# Fitting a nanobody to an anti-sigma factor antagonist

A protein surface that mixes oily and polar groups poses a double problem. A binder gains by covering the nonpolar side chains, but it pays for every polar group that it strips of water and leaves without a partner. The site considered here, on an anti-sigma factor antagonist, was such a surface: helices and adjoining loops in which leucine and valine lay beside serine, threonine and arginine.

The target sequence was: MFGVPPGGETSVTSHPDPRDGEMIRTTFDAVTEELEPGVLLVRLSGEIDIATTDFAAESIRAAVAPPARLVLIDVSAVTFCSSAGLGNLVEARNLAGQHNITLALVGVGRPVDRPLSVTGLGGQFRIYADVEEARRELP

The binder was a nanobody, and its starting sequence was: QLQLVESGGGLVQAGGSMRLSCAASGSIITKVMGWHRQAPGKQRELVAAIVLSLTNYDDSVKGRFTISRDNTKNTVYLQMNSLKVEDTAVYYCARDFFIDSGDSYWGQGTQVTVSS

In silico complex, binder last:
Amino acid sequence: MFGVPPGGETSVTSHPDPRDGEMIRTTFDAVTEELEPGVLLVRLSGEIDIATTDFAAESIRAAVAPPARLVLIDVSAVTFCSSAGLGNLVEARNLAGQHNITLALVGVGRPVDRPLSVTGLGGQFRIYADVEEARRELP
Amino acid sequence: QLQLVESGGGLVQAGGSMRLSCAASGSIITKVMGWHRQAPGKQRELVAAIVLSLTNYDDSVKGRFTISRDNTKNTVYLQMNSLKVEDTAVYYCARDFFIDSGDSYWGQGTQVTVSS
């Protein structure tokens, strides 16, 4: 598995593992699945910070693009969200608007809820408890 | 270590305008920046926040205040129009103010006084 970020940045800047090719400890992962044609689920897990923001941004850009019509970002497994993490979510929202894609967050726990609440930006996102609720409420 | 220095405060008559500046000693490009204010005897409250190009405002200032940033100068601004006596407060610039640890940064504040 190729997991070493180019340019010297790594997803584990606060948790580096000296081995780079065999097992890469990452504090963050993003997995995308298509629930049905045009409906994508992006599952984010771990810590979203300056070290992981490039990987998060790449995953988001890949999902929030035509031919998607609905992208659900599942943040239930996110354990920490910095300014960079909030920036990734804002970028997702902006991309969705640019492509006329419906974007929603699901599974917002305290690590994501707190930055959204303290900044007052939460009202600018569609937020649902889980994928099932989002699928019921969105076309 | 990051320093935030507010400027532009002072005395202004109700209905007037004022622009606050917050100069940062380091990069703010990807950071959550905000303006807070605290009137005597009241709790500090968020006035405006900015992340990249996305902004948010307290309802009491929406339509009157505009937060903006100049990344080349590492500076955040608060343009305050149609000022009211109720806007009188010490205004603080802050970075990453949602973090409970020592990773949040605050300026020393600048006084804004709106006279009727």

Residues were numbered sequentially along each chain, without an antibody numbering scheme. All structures and outcomes came from computer prediction, and none was confirmed by experiment. Each step made one change to the binder and was compared with the working design, meaning the best sequence up to that point. The nanobody's binding loops are called CDR1, CDR2 and CDR3.

## Binder positions 51, 56 and 97 in CDR2 and CDR3

In step 1, with p.Val51Pro in place, predicted binding was weaker than for the starting design. Neither version could be placed reliably on the target, so contacts offered no explanation. Proline restricts the backbone and lacks an amide hydrogen, either of which may have suited CDR2 poorly. The change was dropped.

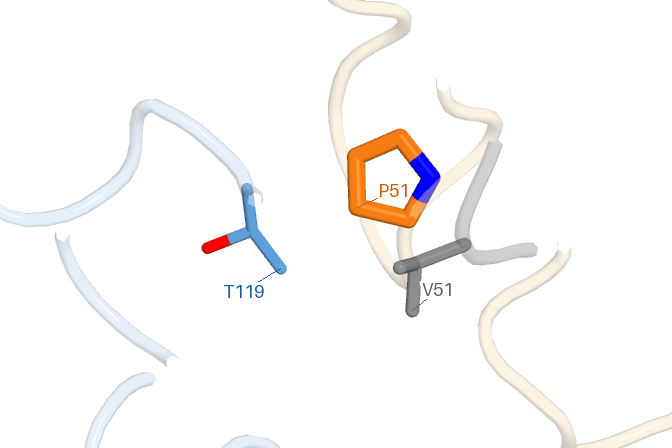
The p.Val51Pro change is shown near target Thr119, with the old binder laid onto the new pose, the old side chain gray, the new one orange and target residues blue. The close-ups each come from a single predicted structure, whose polar contacts are dashed; the text goes by what most predictions agree on, which may be fewer bonds.

Step 2 compared p.Phe97Glu with the starting design, and its modelled binding was judged worse. This change exchanged an aromatic ring in CDR3 for a negatively charged carboxylate, which is costly to remove from water. That cost was only a possible cause, because the binder's position was uncertain both before and after. Phe97 stayed.

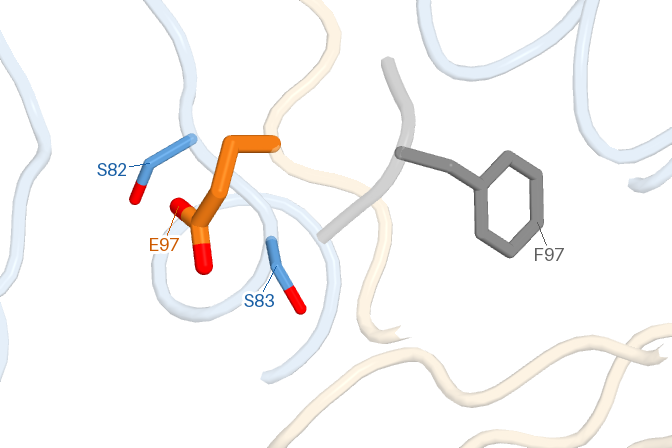
The p.Phe97Glu change appears with target Ser82 and Ser83, the old binder laid onto the new pose.

In step 3, p.Asn56Phe seemed to leave predicted affinity lower. A small amide in CDR2, able to give and accept hydrogen bonds, became a bulky nonpolar ring. Again neither complex was defined well enough to tie the loss to a contact, and the starting sequence remained the working design.

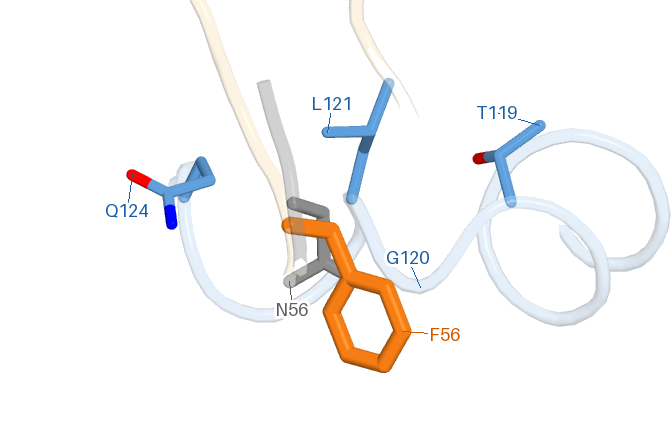
The p.Asn56Phe change is drawn with target Thr119, Gly120, Leu121 and Gln124.

With p.Val51Leu in step 4, binding was predicted to be stronger than for the starting design. Where the valine version had no dependable placement, binder Leu51 now rested against target Leu86, Gly87, Val90 and Leu121. Glycine has no side chain, so it can leave a hollow among such aliphatic neighbours. Leucine reaches one carbon farther than valine and probably filled that space better. This variant became the working design.

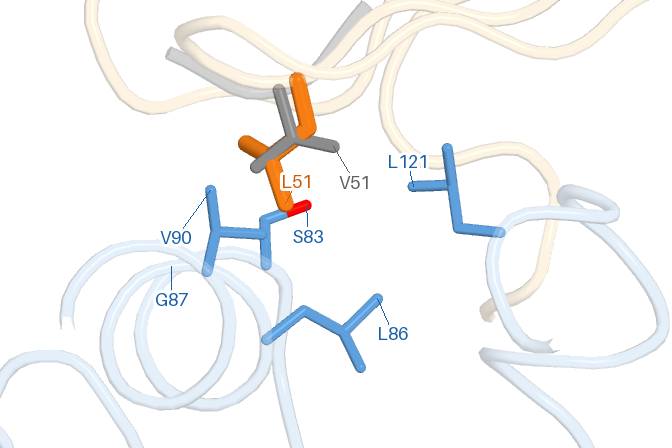
The p.Val51Leu change is shown among target Ser83, Leu86, Gly87, Val90 and Leu121.

Step 5 set p.Leu51Gln against the new working design, and its computed binding was far worse. The leucine had touched target Leu86, Gly87, Val90 and Leu121, whereas the glutamine variant had no clear seat on the target. Glutamine has ample reach but ends in a polar amide, which suggested that this patch called for nonpolar character as well as length. Leu51 was kept.

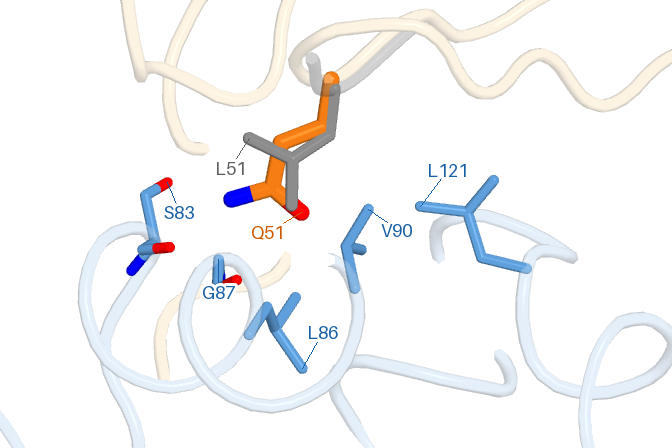
The p.Leu51Gln variant is laid onto the earlier pose beside target Ser83, Leu86, Gly87, Val90 and Leu121.

## The aromatic pair in CDR3

In step 6, p.Phe98Leu appeared to leave expected affinity far lower. Binder Phe98 had lain against target Ser82, Ser83, Leu86, Pro115 and Val118, while its backbone formed a hydrogen bond to target Arg114. With leucine, the arrangement of the complex became uncertain. Both residues are hydrophobic, so the likelier difference was the broad, flat surface of the ring. The change was rejected.

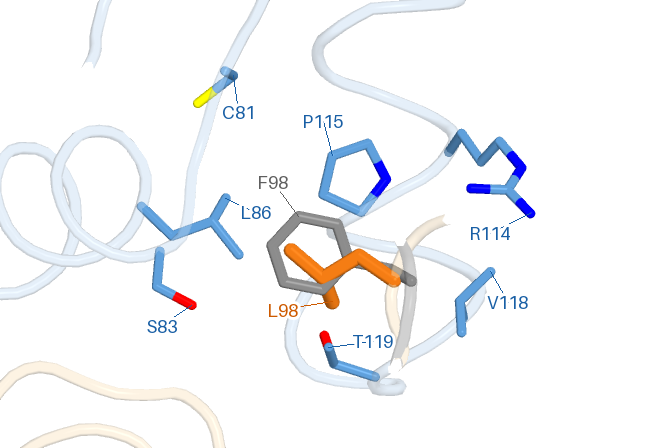
The p.Phe98Leu variant is laid onto the earlier pose near target Cys81, Ser83, Leu86, Arg114, Pro115, Val118 and Thr119.

With p.Phe97Ile in step 7, modelled binding was far weaker than for the working design. The binder's ring had covered target Val118 and Thr119, both of which offer methyl groups for packing. The isoleucine variant could not be positioned with confidence. Its side chain branches close to the backbone and may have been unable to span the same surface, so Phe97 remained.

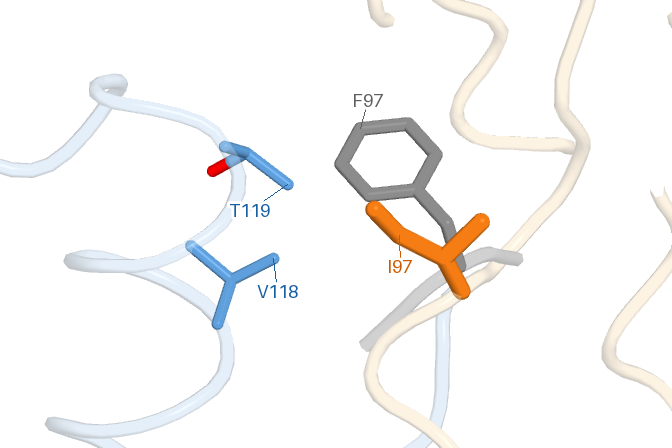
The p.Phe97Ile change is shown beside target Val118 and Thr119.

Step 8 tested p.Phe97Val, and its predicted binding was also judged far worse. The ring's contact with target Val118 and Thr119 again gave way to a poorly defined complex, and the change was discarded. Glutamate, isoleucine and valine had each fallen short of phenylalanine here, a pattern consistent with a need for a large aromatic side chain.

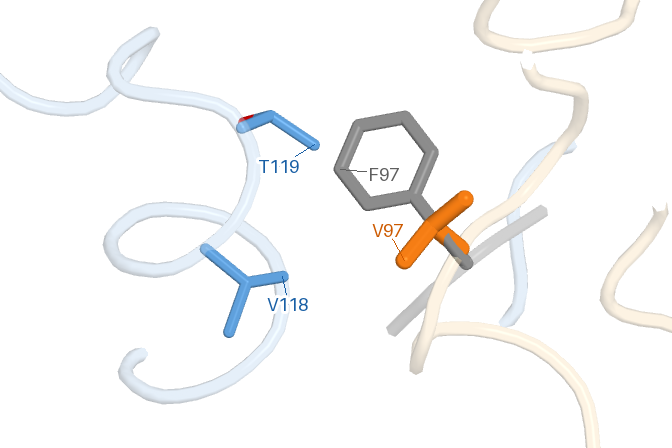
The p.Phe97Val change is drawn with target Val118 and Thr119.

## CDR1 and the surroundings of target Ser83

In step 9, p.Lys31His seemed to leave computed affinity far higher. Binder Lys31 had only grazed target Ser83, and histidine did no more, so the contacts did not explain the large gain. Replacing a long, flexible cation with a compact and mostly neutral ring might have affected the shape or electrostatics of CDR1. His31 joined Leu51 in the working design.

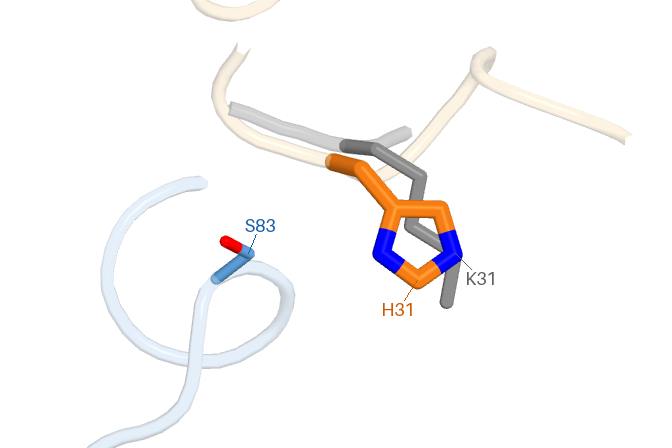
The p.Lys31His change appears next to target Ser83.

With p.Val32Gln in step 10, binding was expected to be far weaker than for the working design. Binder Val32 had nestled against target Ser83 and Thr119, and its backbone had made a hydrogen bond to that serine. Glutamine left the binding geometry unresolved. It has the same backbone groups, but its longer, polar side chain may have prevented the close approach that such a bond requires. Val32 was retained.

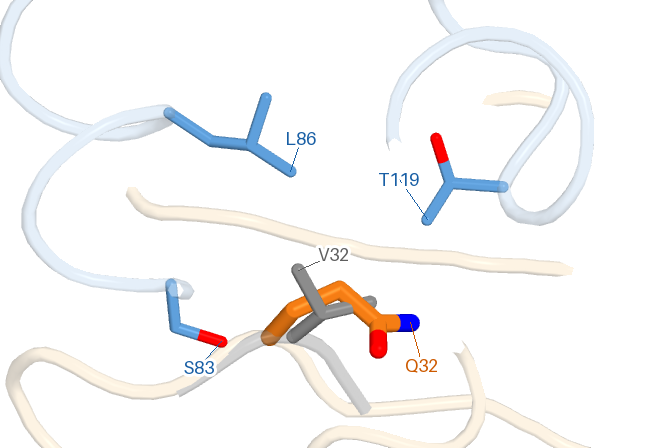
The p.Val32Gln change is shown with target Ser83, Leu86 and Thr119.

Step 11 weighed p.Asp96Leu against the working design, and its modelled binding came out far worse. Asp96, in the binder's CDR3, had formed a hydrogen bond with target Ser83, and no trustworthy placement emerged for the variant. Leucine branches much as aspartate does but has no side-chain oxygen to accept a bond from a hydroxyl. The serine had plausibly lost a polar partner, and the change was set aside.

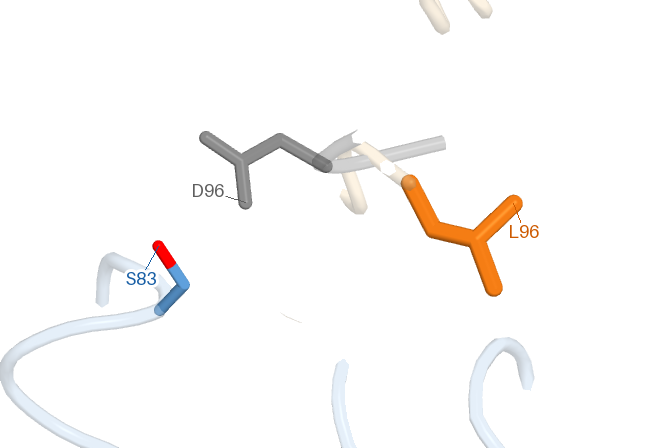
The p.Asp96Leu change is drawn beside target Ser83.

In step 12, p.Ile29Ser appeared to leave predicted affinity higher. Neither residue at this CDR1 position kept up any contact with the target, so direct interactions could not account for the result. A small polar residue may simply have suited the loop better than a branched hydrophobic one. Ser29 was carried forward with His31 and Leu51.

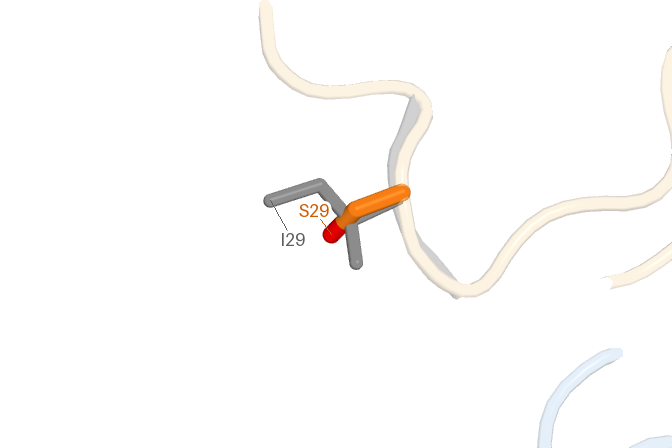
The p.Ile29Ser change is shown with no target residue near enough to be drawn.

## Binder positions 98 and 54 and their nonpolar neighbours

With p.Phe98Ile in step 13, computed binding was far weaker than for the working design. Isoleucine still met target Ser82, Ser83, Leu86, Pro115 and Val118. However, it lacked the packing against target Thr119 that Phe98 showed in this design, along with the backbone hydrogen bond to target Arg114. As with leucine, an aliphatic group apparently could not reproduce the fit of the ring, and Phe98 stayed.

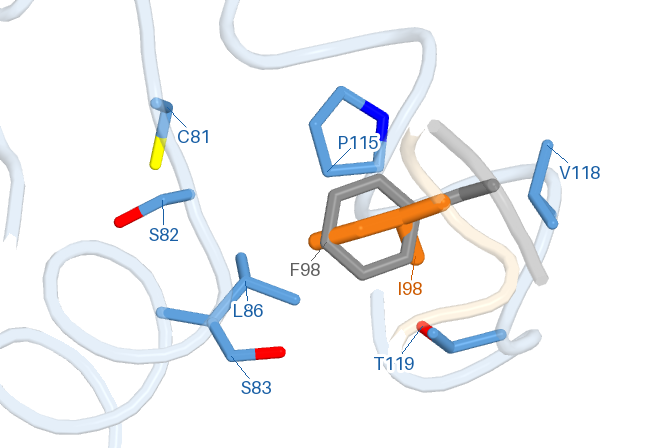
The p.Phe98Ile change appears among target Cys81, Ser82, Ser83, Leu86, Pro115, Val118 and Thr119.

Step 14 compared p.Leu54Gly with the working design, and its predicted binding was judged far worse. Leu54, in the binder's CDR2, had pressed against target Val90, Arg93, Leu121, Gln124 and Phe125. Glycine lost Phe125 and merely brushed the others. Elsewhere, binder Ala49 parted from target Thr119, and the backbone of binder Phe98 lost its bond to target Arg114. Removing one side chain thus seemed to loosen the wider interface, and the change was not kept.

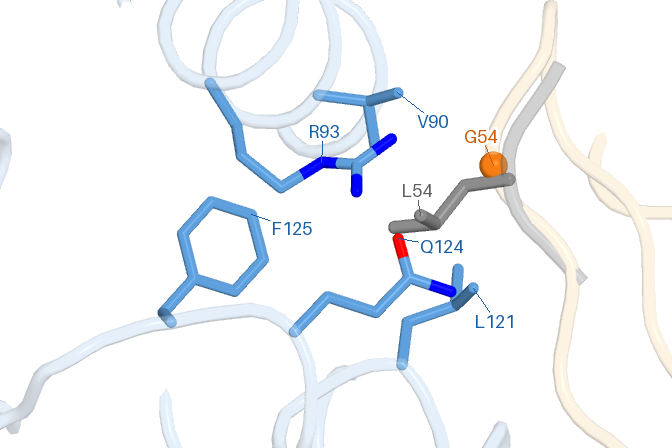
The p.Leu54Gly change is shown with target Val90, Arg93, Leu121, Gln124 and Phe125.

In step 15, p.Leu54Phe likewise seemed to leave modelled affinity far lower. The ring kept contact with target Val90, Leu121 and Gln124 but gave up Arg93 and Phe125. Binder Ile99 gained a contact with target Phe80, while binder Leu46 and Ala49 came away from target Thr119, and binder Leu51 from target Val90. The extra bulk probably shifted the nanobody on its site. Leu54, having outranked both a smaller and a larger residue, was retained.

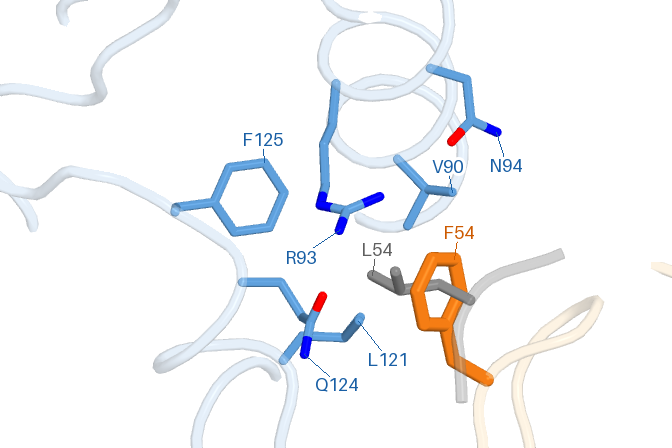
The p.Leu54Phe change is drawn with target Val90, Arg93, Asn94, Leu121, Gln124 and Phe125.

## Contacts around target Ser83 and Thr119

With p.His31Gln in step 16, predicted binding was weaker than for the working design. Glutamine, like histidine and lysine before it, made only glancing contact with target Ser83, leaving the difference unexplained. Since glutamine is uncharged, the comparison suggested that histidine offered something beyond the absence of lysine's charge, perhaps its ring shape. His31 remained.

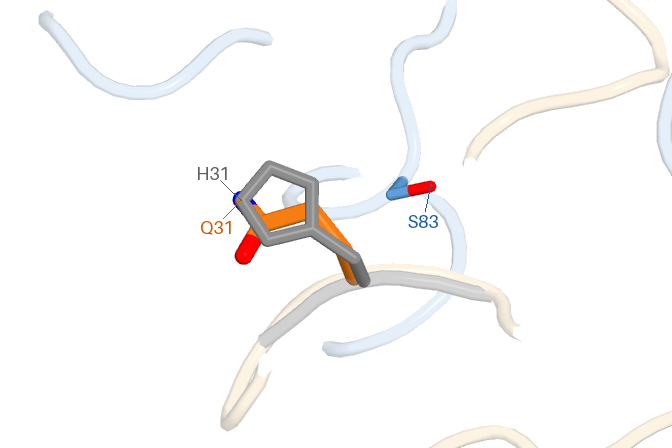
The p.His31Gln change is shown near target Ser83.

Step 17 set p.Phe98Asn against the working design, and its computed binding was far worse. Asparagine preserved the backbone hydrogen bond to target Arg114, but of the ring's packing partners only target Val118 remained. Binder Ile99 picked up target Ser82, whereas binder Ala49 lost target Thr119 and binder Phe97 lost target Val118. The backbone bond appeared insufficient without the ring's broad coverage, and the change was dropped.

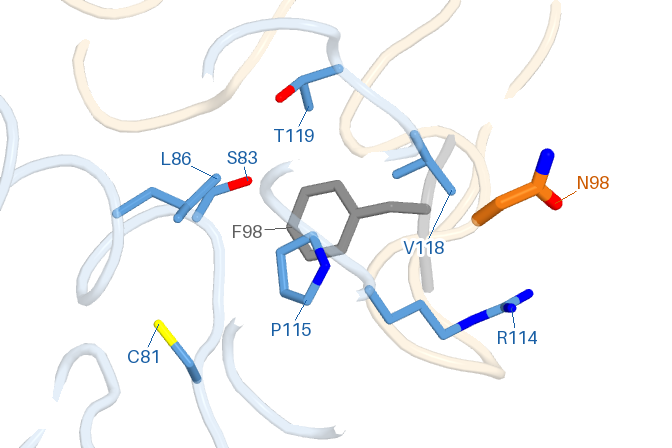
The p.Phe98Asn change appears with target Cys81, Ser83, Leu86, Arg114, Pro115, Val118 and Thr119.

In step 18, p.Ala49Gly appeared to leave expected affinity far lower. Ala49, in the binder's CDR2, had rested against target Thr119, while glycine made no lasting contact with the target. Losing a single methyl group may have both opened a gap and made the backbone more flexible. Ala49 was kept.

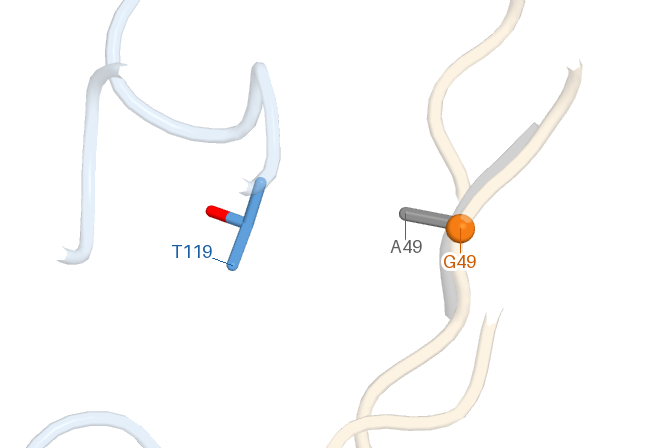
The p.Ala49Gly change is drawn beside target Thr119.

## The interface as a whole

The best design of the series was the one from step 12, p.Ile29Ser/p.Lys31His/p.Val51Leu. Its predicted binding was far better than that of the starting design, and its interface was modelled with confidence.

Its sequence was: QLQLVESGGGLVQAGGSMRLSCAASGSISTHVMGWHRQAPGKQRELVAAILLSLTNYDDSVKGRFTISRDNTKNTVYLQMNSLKVEDTAVYYCARDFFIDSGDSYWGQGTQVTVSS

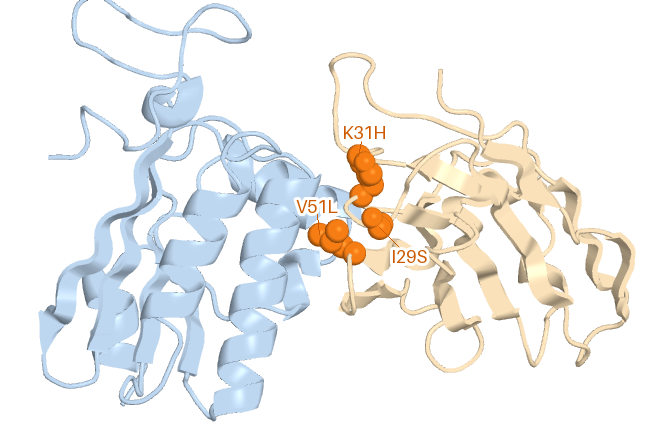
The whole final complex is shown with the target pale blue, the binder pale orange and the side chains that differ from the start as orange spheres.

The predictions favored a binder that brought nonpolar side chains of well-matched size to two patches. Around target Val90 and Leu121, they favored leucine at binder positions 51 and 54. Around target Val118 and Thr119, they favored phenylalanine at binder positions 97 and 98, supported by the smaller Val32 and Ala49. Binder Leu52 and framework Leu46 added packing, although neither was varied.

The favored design also supplied partners for the target's polar groups. Target Ser83 formed hydrogen bonds with binder Asp96 and the backbone of binder Val32, and binder Asn56 bonded to the backbone of target Thr119. Among untested binder positions, Ser53 bonded to target Asn94, the Thr55 backbone bonded to target Gln124, and Asp100 made a salt bridge with target Arg114. In CDR1, histidine at 31 and serine at 29 were preferred despite little or no contact.

The predictions argued against polar replacements at binder positions 32, 51, 97 and 98, aliphatic substitutes for either CDR3 ring, and nonpolar replacements for Asn56 or Asp96. They also disfavored proline at 51, glycine at 49 or 54, and an aromatic ring in the space that Leu54 occupied.